Biochemist: The target is a fungal profilin: MSWQAYVDSNLLGTGHVSQAAIYGLNGGEWAKSAGFQLNANEVKEITDAFSNSQAVLASGVHVNGVKYLTIRAEENLIYAKKGAEGICIAKTNQAFLVGTYKEGIQPGNCNKVVEGLADYLKSTGY

The starting antibody Fv, with heavy (HC) and light (LC) chains each numbered sequentially, is: VH: QVQLVQSGAEVKKPGASVKVSCKAFGYTFTNYAIHWVRQAPGQGLEWVGWISLGSGSTNYAQKFQGRVTMTRDTSISTAYMELSRLRSDDTAVYYCARFPVPDDPRAIWGQGTMVTVSS VL: DIQMTQSPSSVSASVGDRVTIACRASESVYGFLNWYQQRPGKAPQLLIYAASKLGSGVPSRFSGSGSGTDFTLTINSLQPEDFATYYCQQLFSKPKTFGGGTKLEIK

Modelled complex:
Amino acid sequence: MSWQAYVDSNLLGTGHVSQAAIYGLNGGEWAKSAGFQLNANEVKEITDAFSNSQAVLASGVHVNGVKYLTIRAEENLIYAKKGAEGICIAKTNQAFLVGTYKEGIQPGNCNKVVEGLADYLKSTGY
Amino acid sequence: QVQLVQSGAEVKKPGASVKVSCKAFGYTFTNYAIHWVRQAPGQGLEWVGWISLGSGSTNYAQKFQGRVTMTRDTSISTAYMELSRLRSDDTAVYYCARFPVPDDPRAIWGQGTMVTVSS
Amino acid sequence: DIQMTQSPSSVSASVGDRVTIACRASESVYGFLNWYQQRPGKAPQLLIYAASKLGSGVPSRFSGSGSGTDFTLTINSLQPEDFATYYCQQLFSKPKTFGGGTKLEIK
Repeated sequence: MSWQAYVDSNLLGTGHVSQAAIYGLNGGEWAKSAGFQLNANEVKEITDAFSNSQAVLASGVHVNGVKYLTIRAEENLIYAKKGAEGICIAKTNQAFLVGTYKEGIQPGNCNKVVEGLADYLKSTGY
Repeated sequence: QVQLVQSGAEVKKPGASVKVSCKAFGYTFTNYAIHWVRQAPGQGLEWVGWISLGSGSTNYAQKFQGRVTMTRDTSISTAYMELSRLRSDDTAVYYCARFPVPDDPRAIWGQGTMVTVSS
Repeated sequence: DIQMTQSPSSVSASVGDRVTIACRASESVYGFLNWYQQRPGKAPQLLIYAASKLGSGVPSRFSGSGSGTDFTLTINSLQPEDFATYYCQQLFSKPKTFGGGTKLEIK
């Protein structure tokens, strides 16, 4: 199974994730949905937040050119919102996963799907 | 040829411990995790837990928490599962397995290790 | 814990038949579901992963479908080697529970 297949099948294909991506912790893009892109500053902001969440908790987090207000930030997890839209970012051993939701998607279902794939990848050694 | 080879059958008394080994061949051991699954005679499959072979991090089913310890020795590409305070209902075949990963879509199972607990 | 319920517990069929086996989760596991075949005295072997994707070397007569809580394994045109026990497993949350199994027997 390719990295793109995880994005297409296990994230987007659930119907609970609007846009998705998998990035290596070193900043490399492994896979993404169409129209999604993280720039270098966004990647650094996310990876720094896993080590120290103060900045994103204070000022929000930027994903695909959109600023989200951070609701929760932990060593392996970031939840953030913009109105009825939001994001879940989950860290694995070698990567981080991003899933977005928009109006009409239950935030909890997006979170569970993104975190479920992260847990699965950790259980394989990623 | 990629395979997982487990240690031989064990017969134990209640209250004892058993340590089952699982040696990996033909792939880079530390890039993956090993799952442990057991099967009592005539019964279905039961998940015990997993260990990351790179970091040594473990994740156990709550049922086994406090009785199971999973370890690995990266120098000999071997994972271990130790189960303590054995009971007769721990009698089972214990399997180690590696699940599909992006770089290798194969699922790999050890041949199984029969552990019999009897007085 | 997420309970995985398989039905039927056993099925009797003939070579050439089409057989379906159901697996139901007590709460959504989304698409994080595997199917395994186990022949007597052997380790399980992967058939289907991610609900619908064929494992390496698995014949195309096997297929999986479903998402959320309801999943199906289908075997088209049964072969003699297909008489075995089949298990589903959810990989969404700890513990990674298995179904109780479905024994497929020759009629």

Structural biologist: All the structures and binding outcomes here are computed predictions, not measurements.

Biochemist: What does HC V101E/P102I, in CDR-H3, do?

Structural biologist: It is computed to be strongly unfavorable. In the starting design, HC V101 rests against target T124 and Y126, and HC P102 against the target's aromatic W3, Y6 and Y126. The variant cannot be placed reliably, so its contacts are unknown. Burying a charge or losing proline's rigidity could be costly, but the effects cannot be separated.

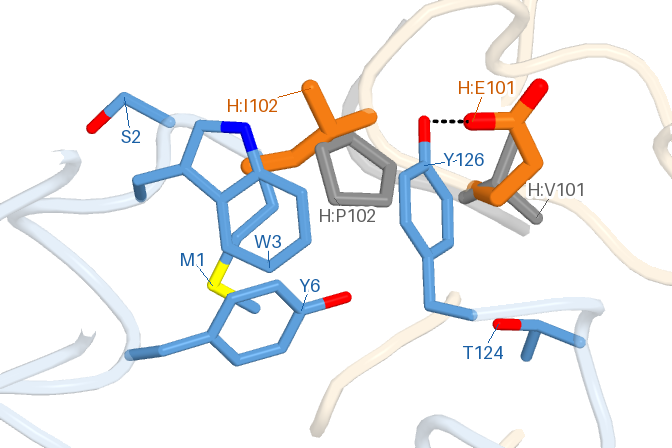
HC V101E/P102I with target W3, Y6, T124 and Y126, showing old side chains in gray, new ones in orange and target residues in blue. Here and below, any dashes link polar atoms that lie close in one sampled model; a bond that most other predictions lack is treated as absent in the text.

Biochemist: And HC D103G, in the same loop?

Structural biologist: That is computed to be favorable and becomes the current lead. The aspartate hydrogen-bonds to target Y126, whereas glycine only grazes target M1. LC F32 also loses target G116, and LC Y49 loses target M1. These losses don't explain the gain; perhaps glycine relaxes the loop or avoids the cost of stripping water from a charge.

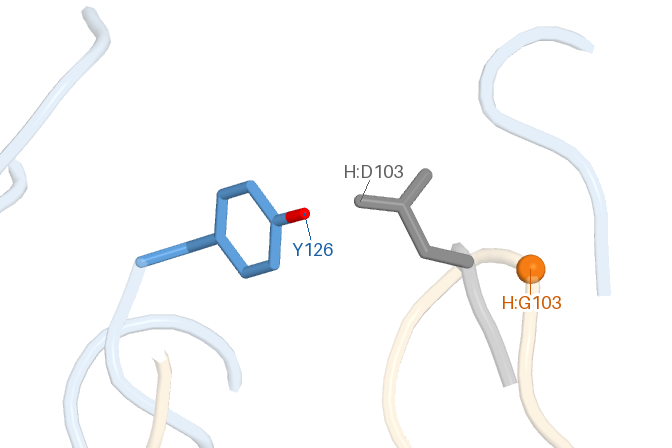
HC D103G beside target Y126.

Biochemist: How does HC H35Q, in CDR-H1, compare?

Structural biologist: The mutation is computed to be unfavorable. Both side chains hydrogen-bond to the backbone of target S123, and the light-chain contacts just lost return, so the contacts offer no clear cause. The rigid histidine ring may hold that bond better than flexible glutamine.

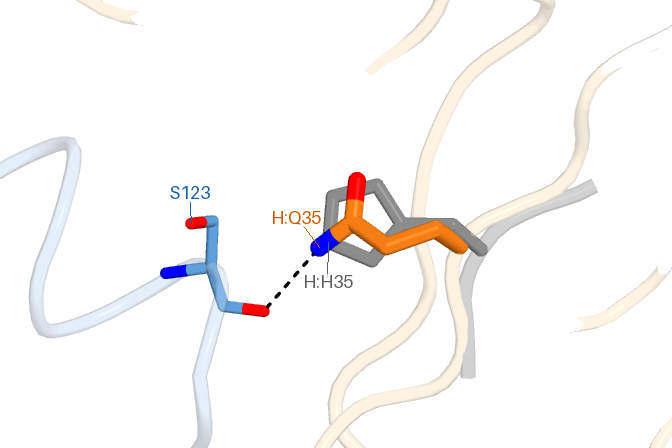
HC H35Q with target S123.

Biochemist: What about HC V101I/G103P?

Structural biologist: This pair is computed to be highly unfavorable. Isoleucine keeps valine's contact with target T124 and adds Y126, while proline lightly brushes target M1 and Y126. The HC P100 backbone gains a hydrogen bond to target Y120, but HC P102 loses target Y126. Extra bulk or a stiffer backbone may shift the loop; either mutation could be responsible.

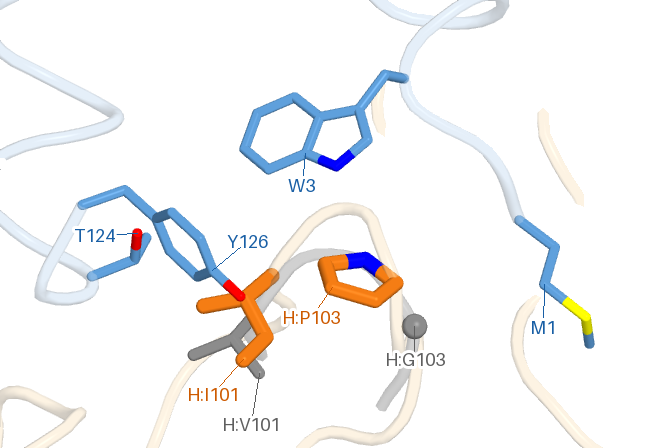
HC V101I/G103P among target M1, W3, T124 and Y126.

Biochemist: What happens with HC V101A?

Structural biologist: It is computed to be strongly favorable, and joins HC D103G in the current lead. Alanine makes lighter contact with target T124 than valine does, and neighboring HC P102 now settles against that threonine. A small side chain plausibly lets the loop sit closer to the end of the target's last helix, consistent with how the variants carrying the larger glutamate and isoleucine fare.

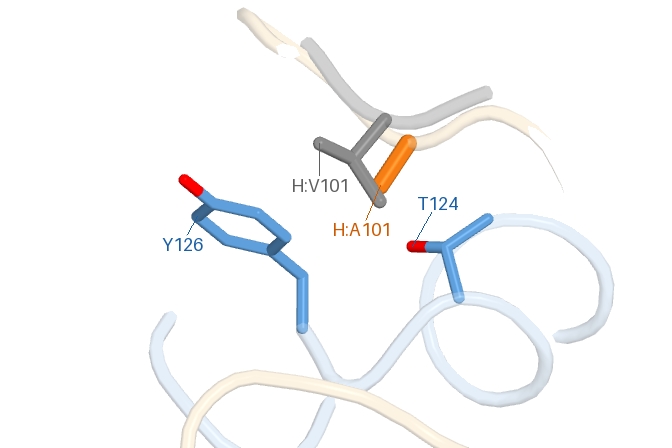
HC V101A near target T124 and Y126.

Biochemist: How about HC Y32F/LC Y30L, in CDR-H1 and CDR-L1?

Structural biologist: Together they are computed to be very unfavorable. HC residue 32 only skims target T124 and G125 with either ring. LC Y30 spans target T14, H16 and V113, of which leucine keeps just T14, and HC S52 loses a hydrogen bond to target N93. The missing light-chain ring is a likely cause, though this variant doesn't isolate it.

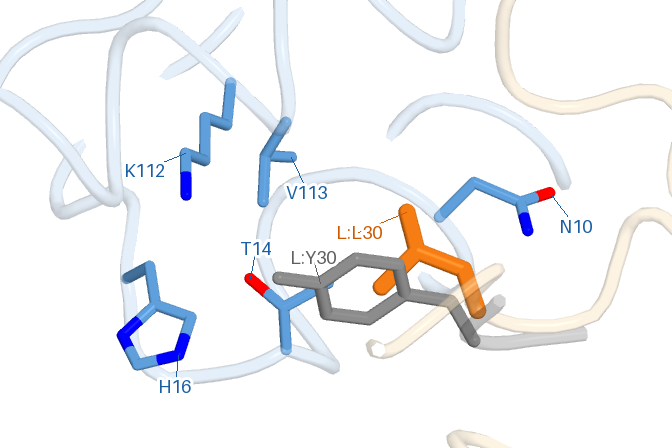
LC Y30L with target N10, T14, H16, K112 and V113.

Biochemist: And HC P102W, back in CDR-H3?

Structural biologist: Tryptophan there is computed to be strongly unfavorable. Proline nestles among target W3, Y6, T124 and Y126. Tryptophan keeps the aromatic partners, gives up T124, and extends to target M1 and S2, hydrogen-bonding to the M1 backbone. The wider reach doesn't account for the result. Proline's compact shape and backbone constraint may matter more than contact with a potentially mobile chain end.

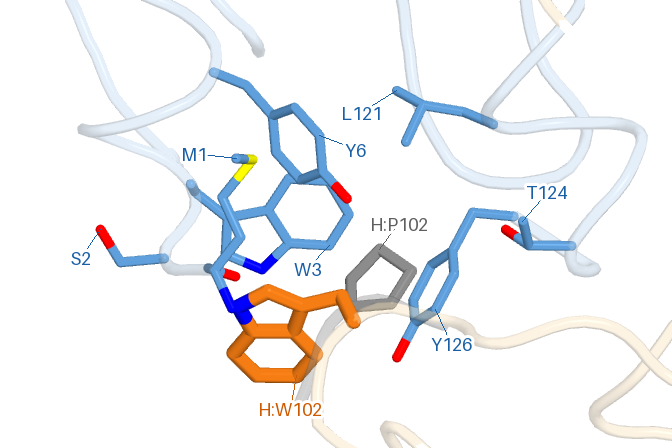
HC P102W amid target M1, S2, W3, Y6, T124 and Y126.

Biochemist: What comes of HC S57D/LC F32Y, in CDR-H2 and CDR-L1?

Structural biologist: The variant is computed to be favorable, so both mutations enter the current lead. HC residue 57 stays at the fringe of target N93. LC Y32 retains phenylalanine's packing against target N10, L117 and Y120 and adds a hydrogen bond to N10, although LC Y30 loses target H16. Tyrosine suits a greasy patch with a polar rim, but the aspartate may also contribute.

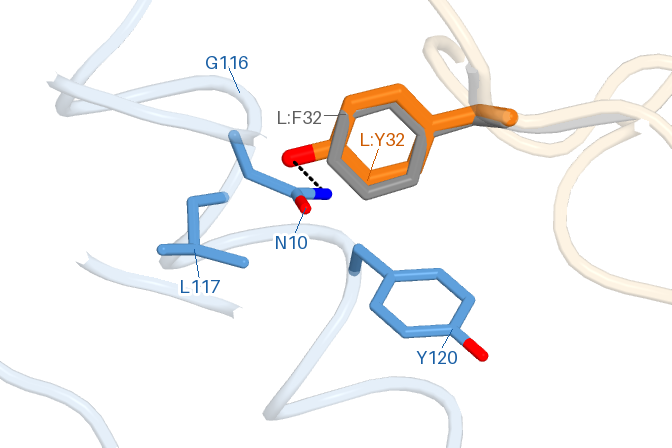
LC F32Y with target N10, G116, L117 and Y120.

Biochemist: What does HC W50N do in CDR-H2?

Structural biologist: It is computed to be unfavorable. The broad indole lies against target K122 and S123, while asparagine hardly reaches S123. A short polar side chain probably leaves this stretch of helix uncovered.

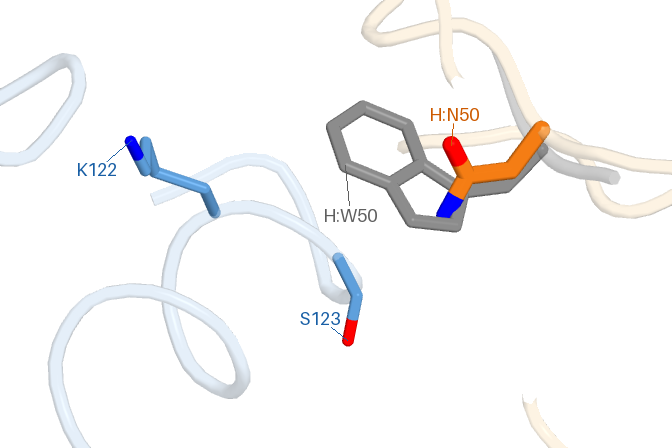
HC W50N beside target K122 and S123.

Biochemist: And LC F92L, in CDR-L3?

Structural biologist: This mutation is also computed to be unfavorable. Phenylalanine covers target K112 and G116, a helical turn apart, whereas leucine reaches only G116. LC Y32 also stops packing against target N10. A flat ring seems better able to lie over glycine and along the hydrocarbon stem of lysine.

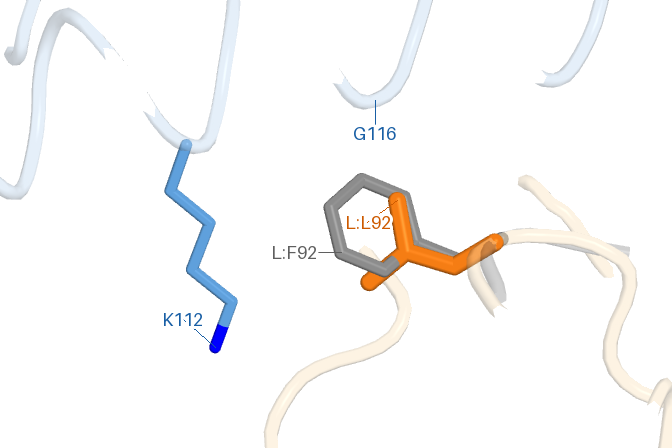
LC F92L next to target K112 and G116.

Biochemist: How does LC Y30R fare?

Structural biologist: Arginine is computed to be highly unfavorable. Tyrosine sits against target T14 and V113, but arginine makes only glancing contact with target H16, N109, K112 and V113. Target K112 loses its salt bridge with LC E27 and its packing with LC F92, and LC Y32 packs less closely against target N10. A positive charge near that lysine may be disruptive, and both this and the leucine variant suggest that the ring matters.

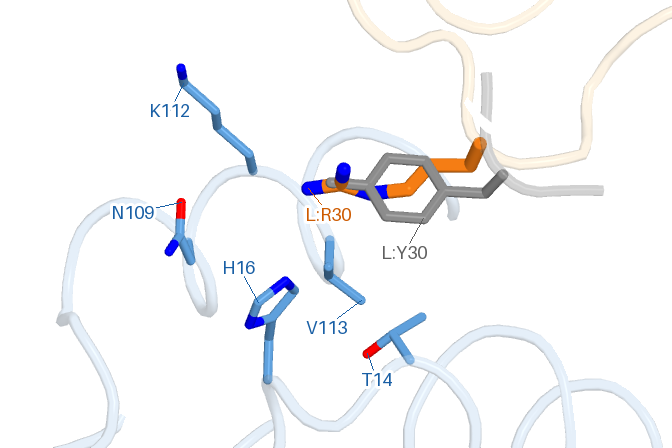
LC Y30R among target T14, H16, N109, K112 and V113.

Biochemist: What about LC K96Y, in CDR-L3?

Structural biologist: It is computed to be about neutral, and the current lead stands. Lysine's salt bridge with target D119 gives way to a ring resting on target S123. Elsewhere, LC Y30 gains target H16 and LC F92 gains target V113, while HC A33 loses its backbone hydrogen bond with target T124 and LC K53 leaves target M1. The gains and losses may cancel.

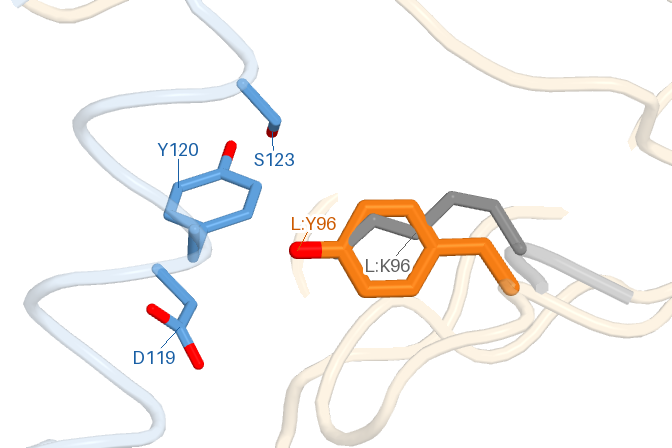
LC K96Y with target D119, Y120 and S123.

Biochemist: And HC N31K, in CDR-H1?

Structural biologist: The computed result is essentially unchanged, so it isn't kept. Asparagine just brushes target T124 and G125; lysine does likewise and also skims Y126. HC S55 gains a hydrogen bond to target N93 without evident benefit. HC position 31 looks peripheral.

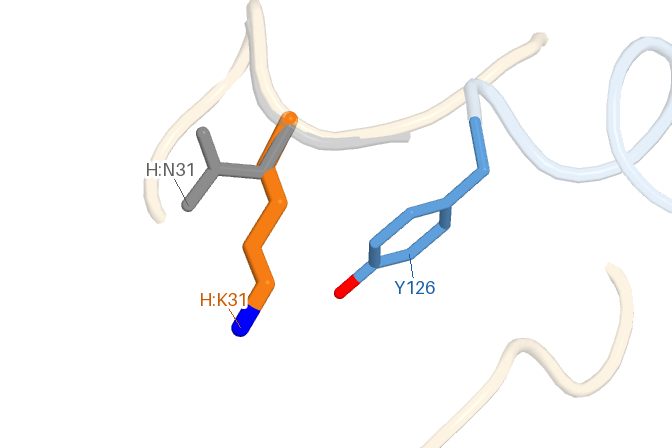
HC N31K near target Y126.

Biochemist: What is the effect of LC Y32L?

Structural biologist: That is computed to be unfavorable. Leucine keeps target Y120 but loses L117 and N10, including the hydrogen bond. LC Y30 picks up target H16 and bonds to target N10 through its backbone, while the HC A33 bond to target T124 and the LC K53 contact with target M1 disappear. Leucine is probably too short to bridge the two target helices as either aromatic ring does.

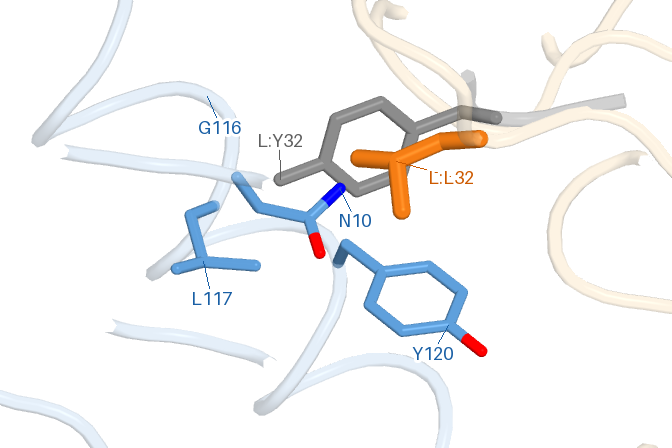
LC Y32L with target N10, G116, L117 and Y120.

Biochemist: And LC K96R?

Structural biologist: It is computed to be roughly neutral, so lysine stays. Arginine preserves the salt bridge with target D119, apparently doing the same job.

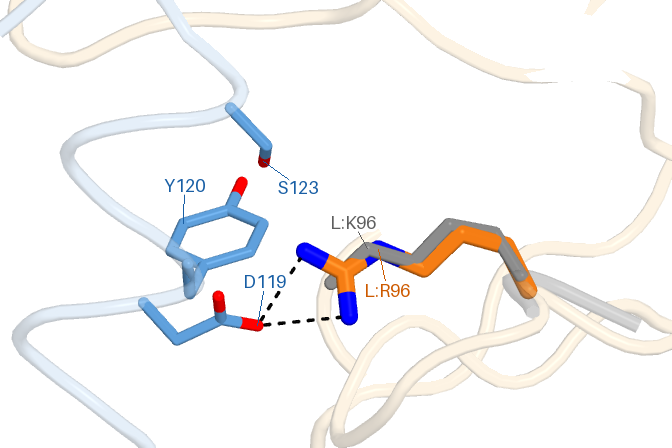
LC K96R beside target D119, Y120 and S123.

Biochemist: Which design is best overall?

Structural biologist: The one carrying HC S57D/V101A/D103G and LC F32Y, which is computed to be far more favorable than the start and has a confidently modelled interface: VH: QVQLVQSGAEVKKPGASVKVSCKAFGYTFTNYAIHWVRQAPGQGLEWVGWISLGSGDTNYAQKFQGRVTMTRDTSISTAYMELSRLRSDDTAVYYCARFPAPGDPRAIWGQGTMVTVSS VL: DIQMTQSPSSVSASVGDRVTIACRASESVYGYLNWYQQRPGKAPQLLIYAASKLGSGVPSRFSGSGSGTDFTLTINSLQPEDFATYYCQQLFSKPKTFGGGTKLEIK

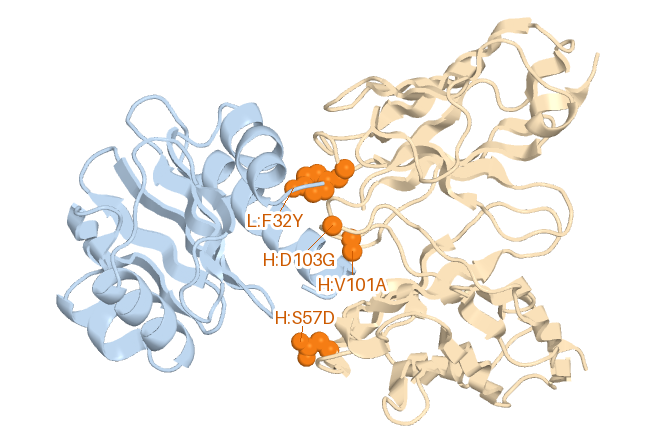
The final complex, with the target pale blue, the binder pale orange and side chains that differ from the start as orange spheres.

Biochemist: So what does this profilin want from a binder?

Structural biologist: The predictions favor aromatic rings against its helices: LC Y30 on target T14 and V113, LC Y32 across target N10, L117 and Y120, LC F92 on target K112 and G116, and HC W50 on target K122 and S123. They also favor a compact CDR-H3, with small HC A101 and G103 flanking HC P102, which in the final model meets target W3, Y6, L121, T124 and Y126.

Among the polar contacts, histidine is preferred at HC 35 for the target S123 backbone, beside the backbone bond between HC A33 and target T124. LC 96 is more tolerant, accepting lysine or arginine opposite target D119, or tyrosine against target S123. The predictions argue against trading those key aromatic rings for smaller side chains, placing arginine at LC 30 near target K112, or adding bulk at HC 101 and 102, even where it brings new contacts.